# Interface substitutions in a minibinder for an *Aeropyrum pernix* triphosphatase

The target was the probable inosine/xanthosine triphosphatase from *Aeropyrum pernix*.

Target sequence: MAVTVAVGTSNPIKYRAVLRAFSRYYDVRVVMVSVDSGVGPQPSGVADVVGGALARAVRAVEKADSYFGVGVEAGPIEFPASGGYVETQVAAIVDRDCRATIGMSPSFEVDRRVLALMLDGVEMEKAVGVERHGGLGESVGFVGVATSGAVTRQDLTEHAVIMALIPRLMGYGSIATVEEIAAQAGASVECRSTRAI

Starting binder sequence: HLTPEEKEYEEQYKALKEIAQEARLEGKSNDEIAKEYILFLIGRAEVTGNADLAIALMKKMIERLKEDNPESDTDYDANLEELKEKLAEVV

Modelled complex:
């Protein structure tokens, strides 16, 4: 039987990335549902990026009554090298029992001037000035332009989701609750079980 | 302004257009794009409970595929029937 997965996004590129990631391992039905993250559209710092991803995943499960919910947020997070920040995507996978797993994409340095704009809430591609070059699709992003197509923004999302699947694929004996992970990140995200009794 | 059903149609239509654009840039055929439509529409229909909306959107997206690549030999009737069969399983 197909596993149902709700993606808490209005971005079809994230939907496609989640579908591709889960389809490697499961017979899935993936639905895109629009939800609020509880953070701004361009979060920065671990608390907002991780917290936003968790919130999207939780709200997706609630809205779709799905087996899994997935939330993805991108932004610069603190890293004690490379000028203090790296750009990353965080994926959170939440189940009906409010257990959560996290994955992060490959990450990269951001130019100091661009970072300042991003920390002020400006979207990365706009801060860099990479818009609509050569009729490229939305999946490419800054990373796709910078790498000449070797890695796209959609690839980064797919990888973050695959990383978030590892604890479930390997059958880890203990998976933290949404509230525990949120608190460790410096965020607050509530989750109530949706499993039928 | 738009009714809730009209808003749902427009949101899905916008998403489906972007899905098709990305799939085409990846070199996918009209048949492969139609399969992506089916997957998306089934997921939304399970949540909304609205099979008729999914069928209307599929017909609209097939029109766009025909306009975009009229030389395609894709069997759109088969794709539409596949959607209808799968909708019956979830709605």
């Amino acid at each position: 039987m197909a596993v149902t997965v709700a993606v808490g996004t209005s971005n079809p590129i994230k939907y496609r990335a989640v579908l591709r990631a889960f389809s490697r391992y499961y017979d899935v039905r993936v639905v895109m549902v629009s939800v609020d993250s509880g953070v701004g559209p361009q979060p920065s710092g671990v608390a907002d990026v991780v917290g936003g991803a968790l919130a999207r995943a939780v709200r997706a499960v609630e809205k779709a009554d799905s087996y899994f919910g997935v939330g993805v947020e991108a932004g610069p997070i603190e890293f004690p090298a490379s000028g203090g920040y790296v750009e990353t995507q965080v994926a959170a996978i939440v189940d009906r029992d409010c257990r959560a797993t996290i994955g992060m994409s490959p990450s990269f340095e951001v130019d100091r001037r661009v970072l300042a704009l991003m920390l002020d809430g400006v979207e990365m591609e706009k801060a860099v000035g990479v818009e609509r070059h050569g009729g490229l699709g939305e999946s490419v992003g800054f990373v796709g332009v910078a790498t000449s197509g070797a890695v796209t923004r959609q690839d980064l999302t797919e990888h973050a989701v695959i990383m978030a699947l590892i604890p479930r694929l390997m059958g880890y004996g203990s998976i933290a609750t949404v509230e525990e992970i949120a608190a460790q990140a410096g965020a607050s995200v509530e989750c109530r079980s949706t499993r039928a009794i | 302004h738009l009714t809730p059903e009209e808003k749902e149609y427009e949101e899905q239509y916008k998403a489906l257009k972007e899905i098709a654009q990305e799939a085409r840039l990846e070199g996918k055929s009209n048949d492969e794009i139609a399969k992506e439509y089916i997957l998306f529409l089934i997921g939304r229909a399970e949540v909304t409970g609205n099979a008729d909306l999914a069928i209307a959107l599929m017909k609209k997206m097939i029109e766009r595929l025909k306009e975009d690549n009229p030389e395609s030999d894709t069997d759109y009737d088969a794709n539409l029937e596949e959607l209808k069969e799968k909708l019956a399983e979830v709605v």

Every structure and binding effect described here was computed, not measured.

## The target's loop near Gly137 and strand near Met32

In round 1, the Q21K variant's predicted affinity for the target was maintained. Gln21, on the binder's first helix, had only grazed Gly137 in a target loop, and the lysine found no lasting partner. With so little contact at stake, exchanging one long polar side chain for another apparently mattered little. The starting design was kept.

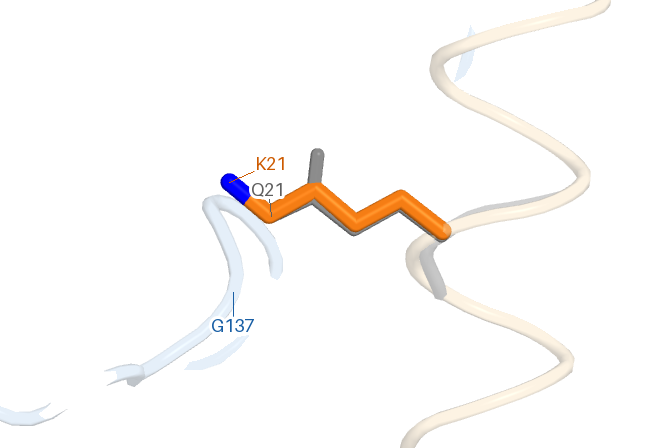
Q21K beside target Gly137, with the old side chain in gray, the new one in orange and the target's residues in blue. The close-ups each come from a single predicted structure, whose polar contacts are dashed; only those that persist from model to model count as bonds in the text.

Round 2 modified the binder through R44Q, and its predicted affinity rose. Arg44, on the binder's second helix, had rested against target Val31 and hydrogen-bonded to the backbone of target Met32. Glutamine gave up the Val31 contact but kept the bond, while binder Glu46 gained a hydrogen bond to target Thr4. A shorter, neutral side chain may serve this backbone site at less cost than a charged one. R44Q was carried forward.

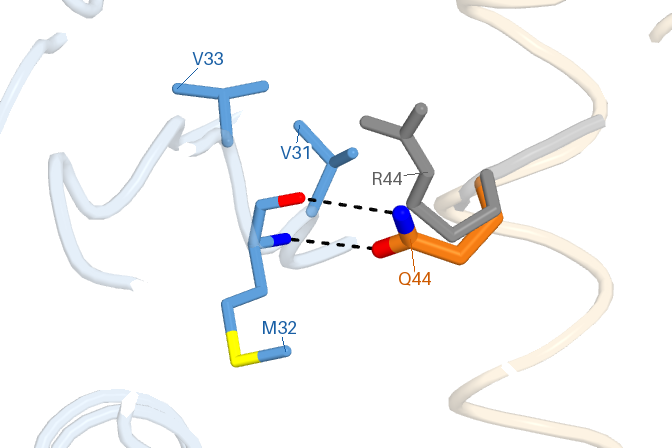
R44Q with target Val31, Met32 and Val33.

In the model for round 3, F40I appeared to leave the binder far worse at binding the target. Phe40, on the binder's second helix, had lain against target Tyr15 and Met32, with its backbone hydrogen-bonded to Tyr15. The isoleucine variant could not be placed reliably on the target, so its contacts were unknown. A smaller, branched side chain probably could not fill the space of the flat ring. Phenylalanine stayed.

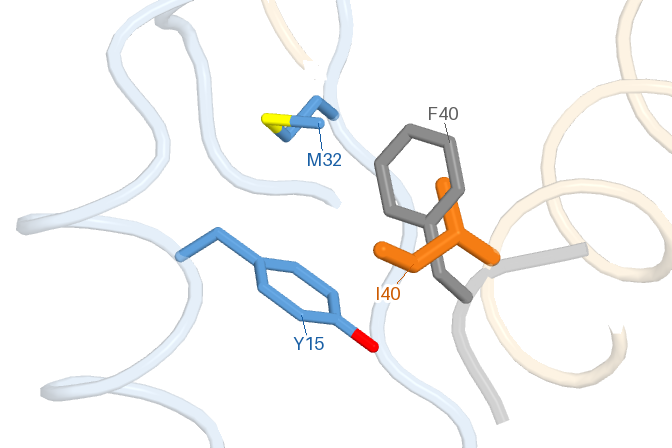
F40I with target Tyr15 and Met32.

With E18Y installed in round 4, the design was predicted to be an inferior binder. Glu18, on the binder's first helix, had touched target Pro12 and the like-charged Glu138. Tyrosine removed that charge pairing, kept both contacts, reached target Ile13 and hydrogen-bonded to the backbone of target Ser139.

Elsewhere, binder Leu25 and Val47 gained contacts, but binder Ile19 lost target Pro12 and Arg16, and binder Glu22 lost target Ile13. The bulky ring may have made its own contacts at its neighbours' expense. The substitution was dropped.

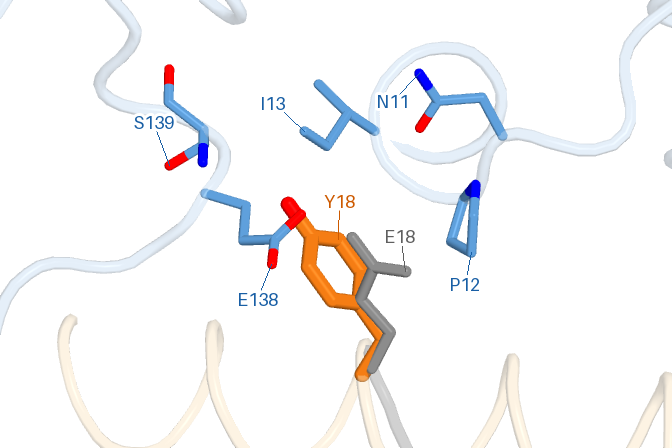
E18Y among target Asn11, Pro12, Ile13, Glu138 and Ser139.

## The target's helices around Ala64 and Pro12

The computed outcome of V47H in round 5 was a gain in binding. Val47, on the binder's second helix, had touched target Val31 and Ala64. Histidine kept both and extended to target Val33 and Lys63, suggesting that a ring covered more of the surface between strand and helix. The hydrogen bond from binder Glu46 to target Thr4 disappeared. R44Q/V47H became the best design so far.

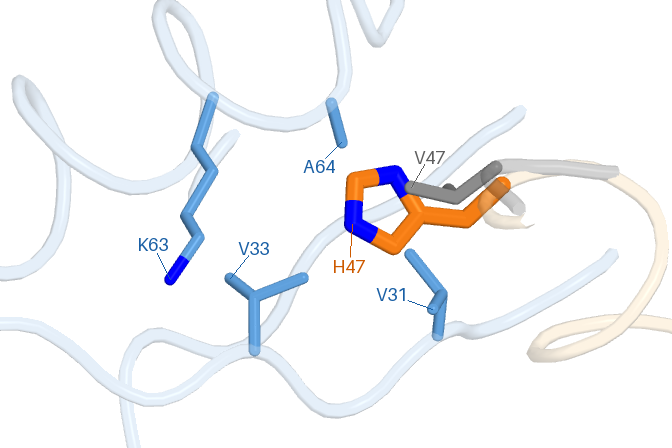
V47H with target Val31, Val33, Lys63 and Ala64.

In round 6, the A15V variant's modelled affinity was essentially unchanged. Ala15, on the binder's first helix, had touched target Pro12, and valine also reached target Met32. Binder Glu26 gained a hydrogen bond to target Gln154, and binder Glu46 settled against target Arg29. However, binder Gln44 and His47 lost their packing with target Met32 and Lys63, respectively. The gains and losses may have cancelled, and alanine was retained.

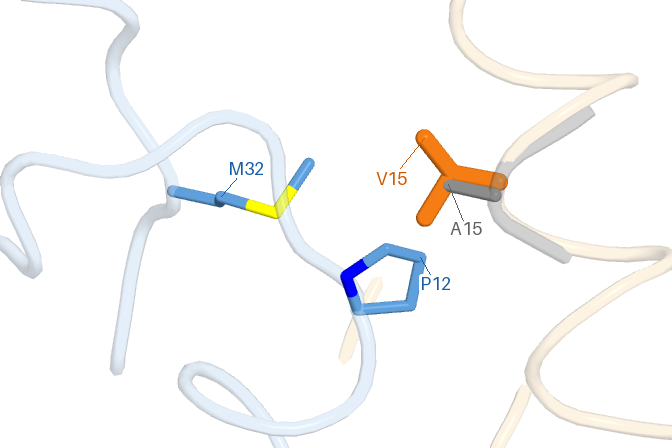
A15V with target Pro12 and Met32.

Round 7 altered the binder through L39T, and its predicted affinity held steady. Leu39, on the binder's second helix, had touched target Leu19, and the smaller, more polar threonine still did. Binder Glu46 gained packing with target Arg29 as binder Gln44 lost it with target Met32. The site did not seem to need leucine's full hydrophobic bulk, but the substitution was not adopted.

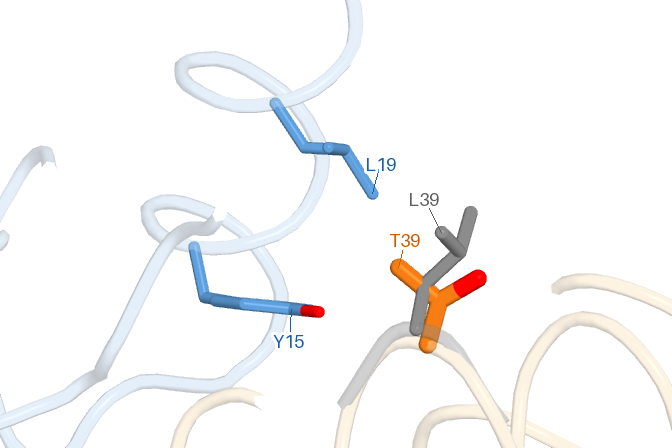
L39T with target Tyr15 and Leu19.

As modelled in round 8, E18T appeared to leave the binder slightly better at binding the target. Binder Glu18 had by now been touching target Pro12, Ile13 and Glu138. Threonine let go of Ile13 and kept the others, without placing a negative charge beside Glu138. Read alongside the tyrosine result, this suggested that removing the repulsion helped provided the replacement was small. E18T/R44Q/V47H became the best design so far.

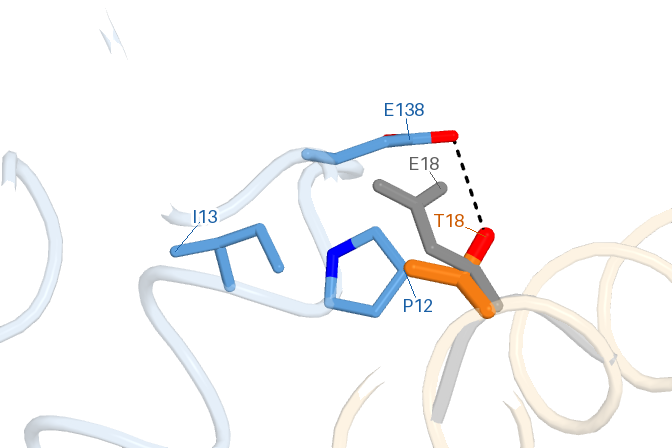
E18T with target Pro12, Ile13 and Glu138.

## The target's strand from Val31 to Val33

With Q44F in place in round 9, the design was expected to be a poorer binder. Binder Gln44 had both leaned on target Met32 and hydrogen-bonded to its backbone. The phenylalanine ring, which cannot form that bond, merely brushed target Val31. Binder His47 also lost target Lys63, although binder Ile19 and Leu25 gained contacts. Since arginine and glutamine had both made the backbone bond, its loss was a likely cause. Glutamine stayed.

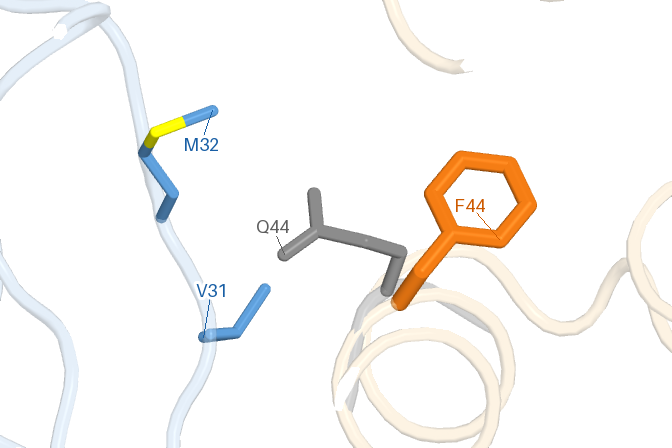
Q44F with target Val31 and Met32.

The predicted outcome of H47R in round 10 was a loss of binding. Like binder His47, arginine lay against target Val31 and Val33, and it added a hydrogen bond to the backbone of target Met32. Binder Glu46 also regained its bond to target Thr4. But the contacts with target Lys63 and Ala64 were gone, and the new bonds apparently could not replace a ring spanning strand and helix. Histidine was kept.

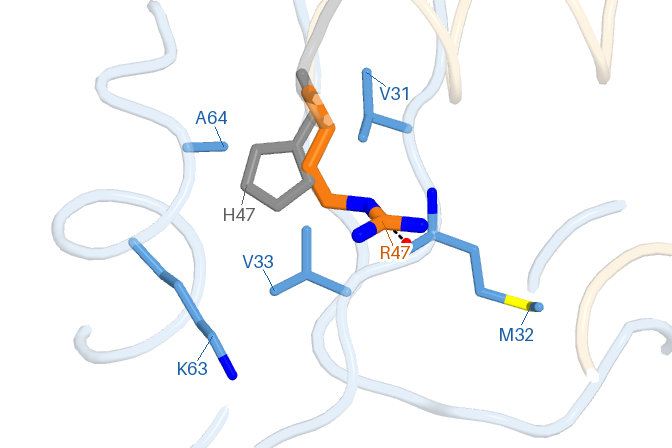
H47R with target Val31, Met32, Val33, Lys63 and Ala64.

In round 11, the H47F variant's computed affinity was maintained. Phenylalanine covered target Val31, Val33, Lys63 and Ala64 just as histidine had, although binder Ile42 lost contact with target Arg29. Because phenylalanine has no ring nitrogens, histidine's flat shape seemed to matter more than its polarity. The best design so far was unchanged.

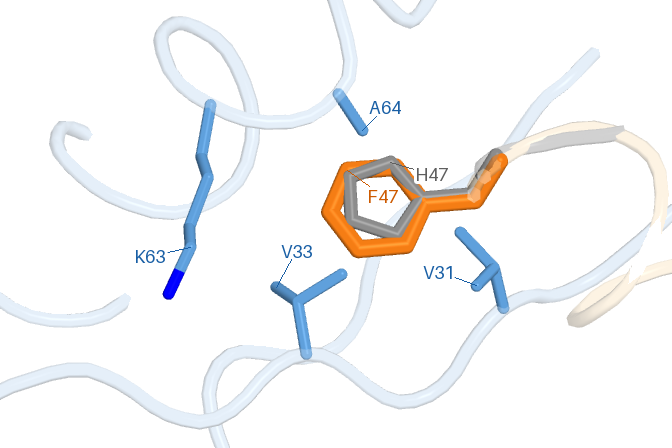
H47F with target Val31, Val33, Lys63 and Ala64.

Round 12 modified the binder through F40L, and its predicted affinity fell. Leucine preserved binder Phe40's packing and backbone hydrogen bond with target Tyr15 but no longer reached target Met32. New contacts from binder Ile19 to target Pro12 and from binder Gln44 to target Val31 did not make up the difference. Together with F40I, this implied that hydrophobicity alone was insufficient and that the ring's shape and reach mattered. Phenylalanine was retained.

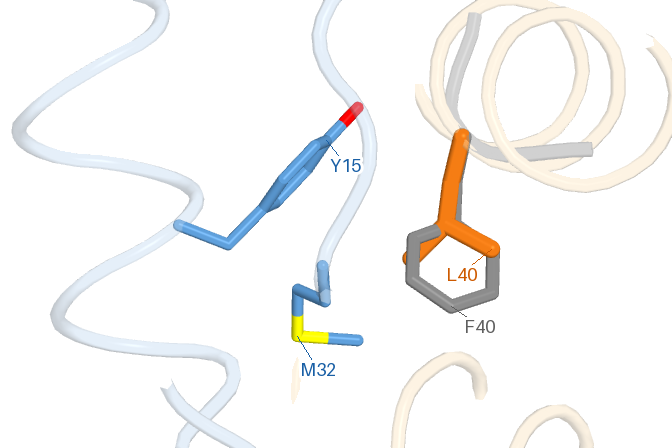
F40L with target Tyr15 and Met32.

## The target's surface at Leu136 and Lys63

In the model for round 13, Q21K, now on the E18T/R44Q/V47H background, appeared to leave the binder no better or worse at binding. Where binder Gln21 had skimmed target Gly137, lysine this time hydrogen-bonded to the backbone of target Leu136. Binder Leu25 also met that leucine, and binder Gln44 met target Val31. The contacts did not explain why these additions brought no benefit. Glutamine remained.

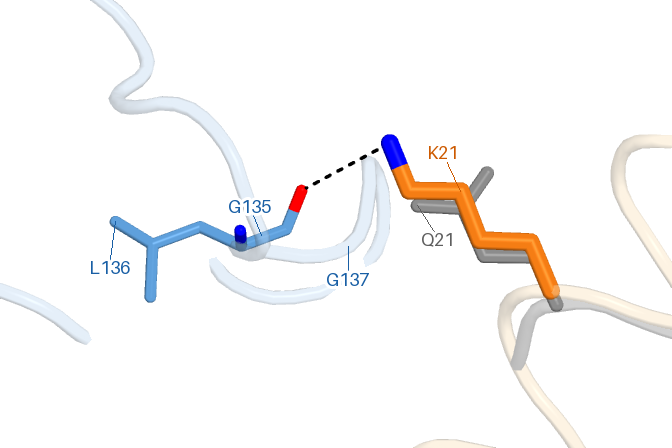
Q21K with target Gly135, Leu136 and Gly137.

With H47Q installed in round 14, the design was predicted to be an inferior binder. Glutamine kept binder His47's contacts with target Val31, Val33 and Ala64, but traded packing against target Lys63 for a hydrogen bond to its backbone. Binder Ile19 gained target Pro12, and binder Lys28 was no longer near the like-charged target Arg20. As with arginine, a flexible polar chain seemed a poor stand-in for a ring, and it was not kept.

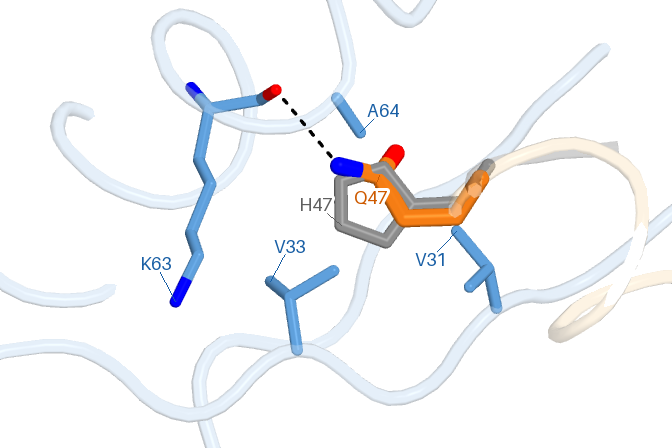
H47Q with target Val31, Val33, Lys63 and Ala64.

The computed outcome of H47W in round 15 was no real change in binding. Tryptophan kept target Val31, Val33 and Ala64 and, like glutamine, exchanged histidine's packing against target Lys63 for a backbone hydrogen bond. Binder Glu22 lost packing with target Gly137 and Glu138, while binder Lys28 again sat clear of target Arg20. That tryptophan held level with the same partners as glutamine pointed to the aromatic surface as the useful feature. Histidine stayed.

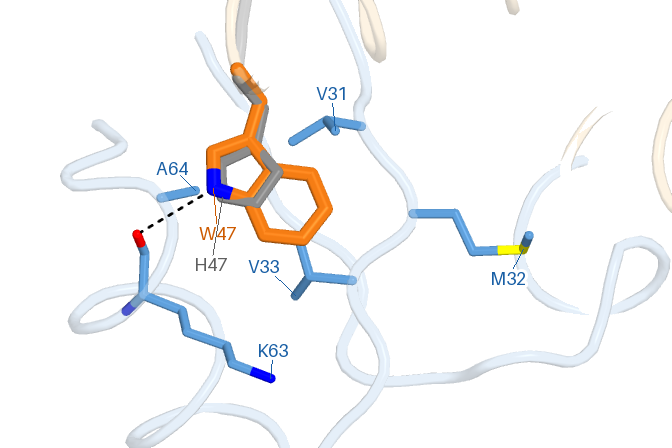
H47W with target Val31, Met32, Val33, Lys63 and Ala64.

## The interface as a whole

The best design overall was E18T/R44Q/V47H. It was predicted to bind far better than the starting design, and its interface was modelled with confidence.

Final binder sequence: HLTPEEKEYEEQYKALKTIAQEARLEGKSNDEIAKEYILFLIGQAEHTGNADLAIALMKKMIERLKEDNPESDTDYDANLEELKEKLAEVV

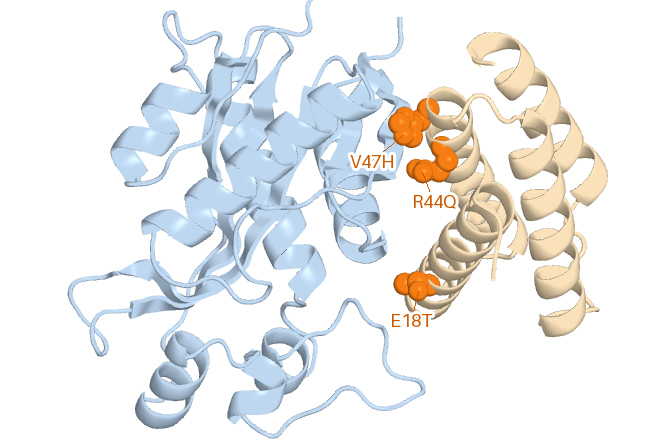
The final complex, with the target in pale blue, the binder in pale orange and the E18T/R44Q/V47H side chains as orange spheres.

On the binder's second helix, the predictions favored phenylalanine at position 40, bridging target Tyr15 and Met32, and glutamine at 44, bonding to the Met32 backbone. At 47 they favored an aromatic ring over target Val31, Val33 and Ala64, with histidine, phenylalanine and tryptophan about equal. On the first helix, they slightly favored small, neutral threonine at 18, beside target Glu138. Binder positions 15, 21 and 39 tolerated the substitutions tried.

The final model also featured hydrogen bonds from binder Glu22 to target Glu138 and Ser139. Salt bridges joined binder Glu26 to target Arg16 and Arg20, binder Glu36 to target Arg16, and binder Glu46 to target Arg29. These acidic positions were never varied, so their importance was inferred from contacts alone.

The predictions disfavored leucine and especially isoleucine at binder position 40, arginine or phenylalanine at 44, valine, arginine or glutamine at 47, and tyrosine at 18. Overall, they favored side chains shaped to fit this surface over those that simply added a hydrogen bond.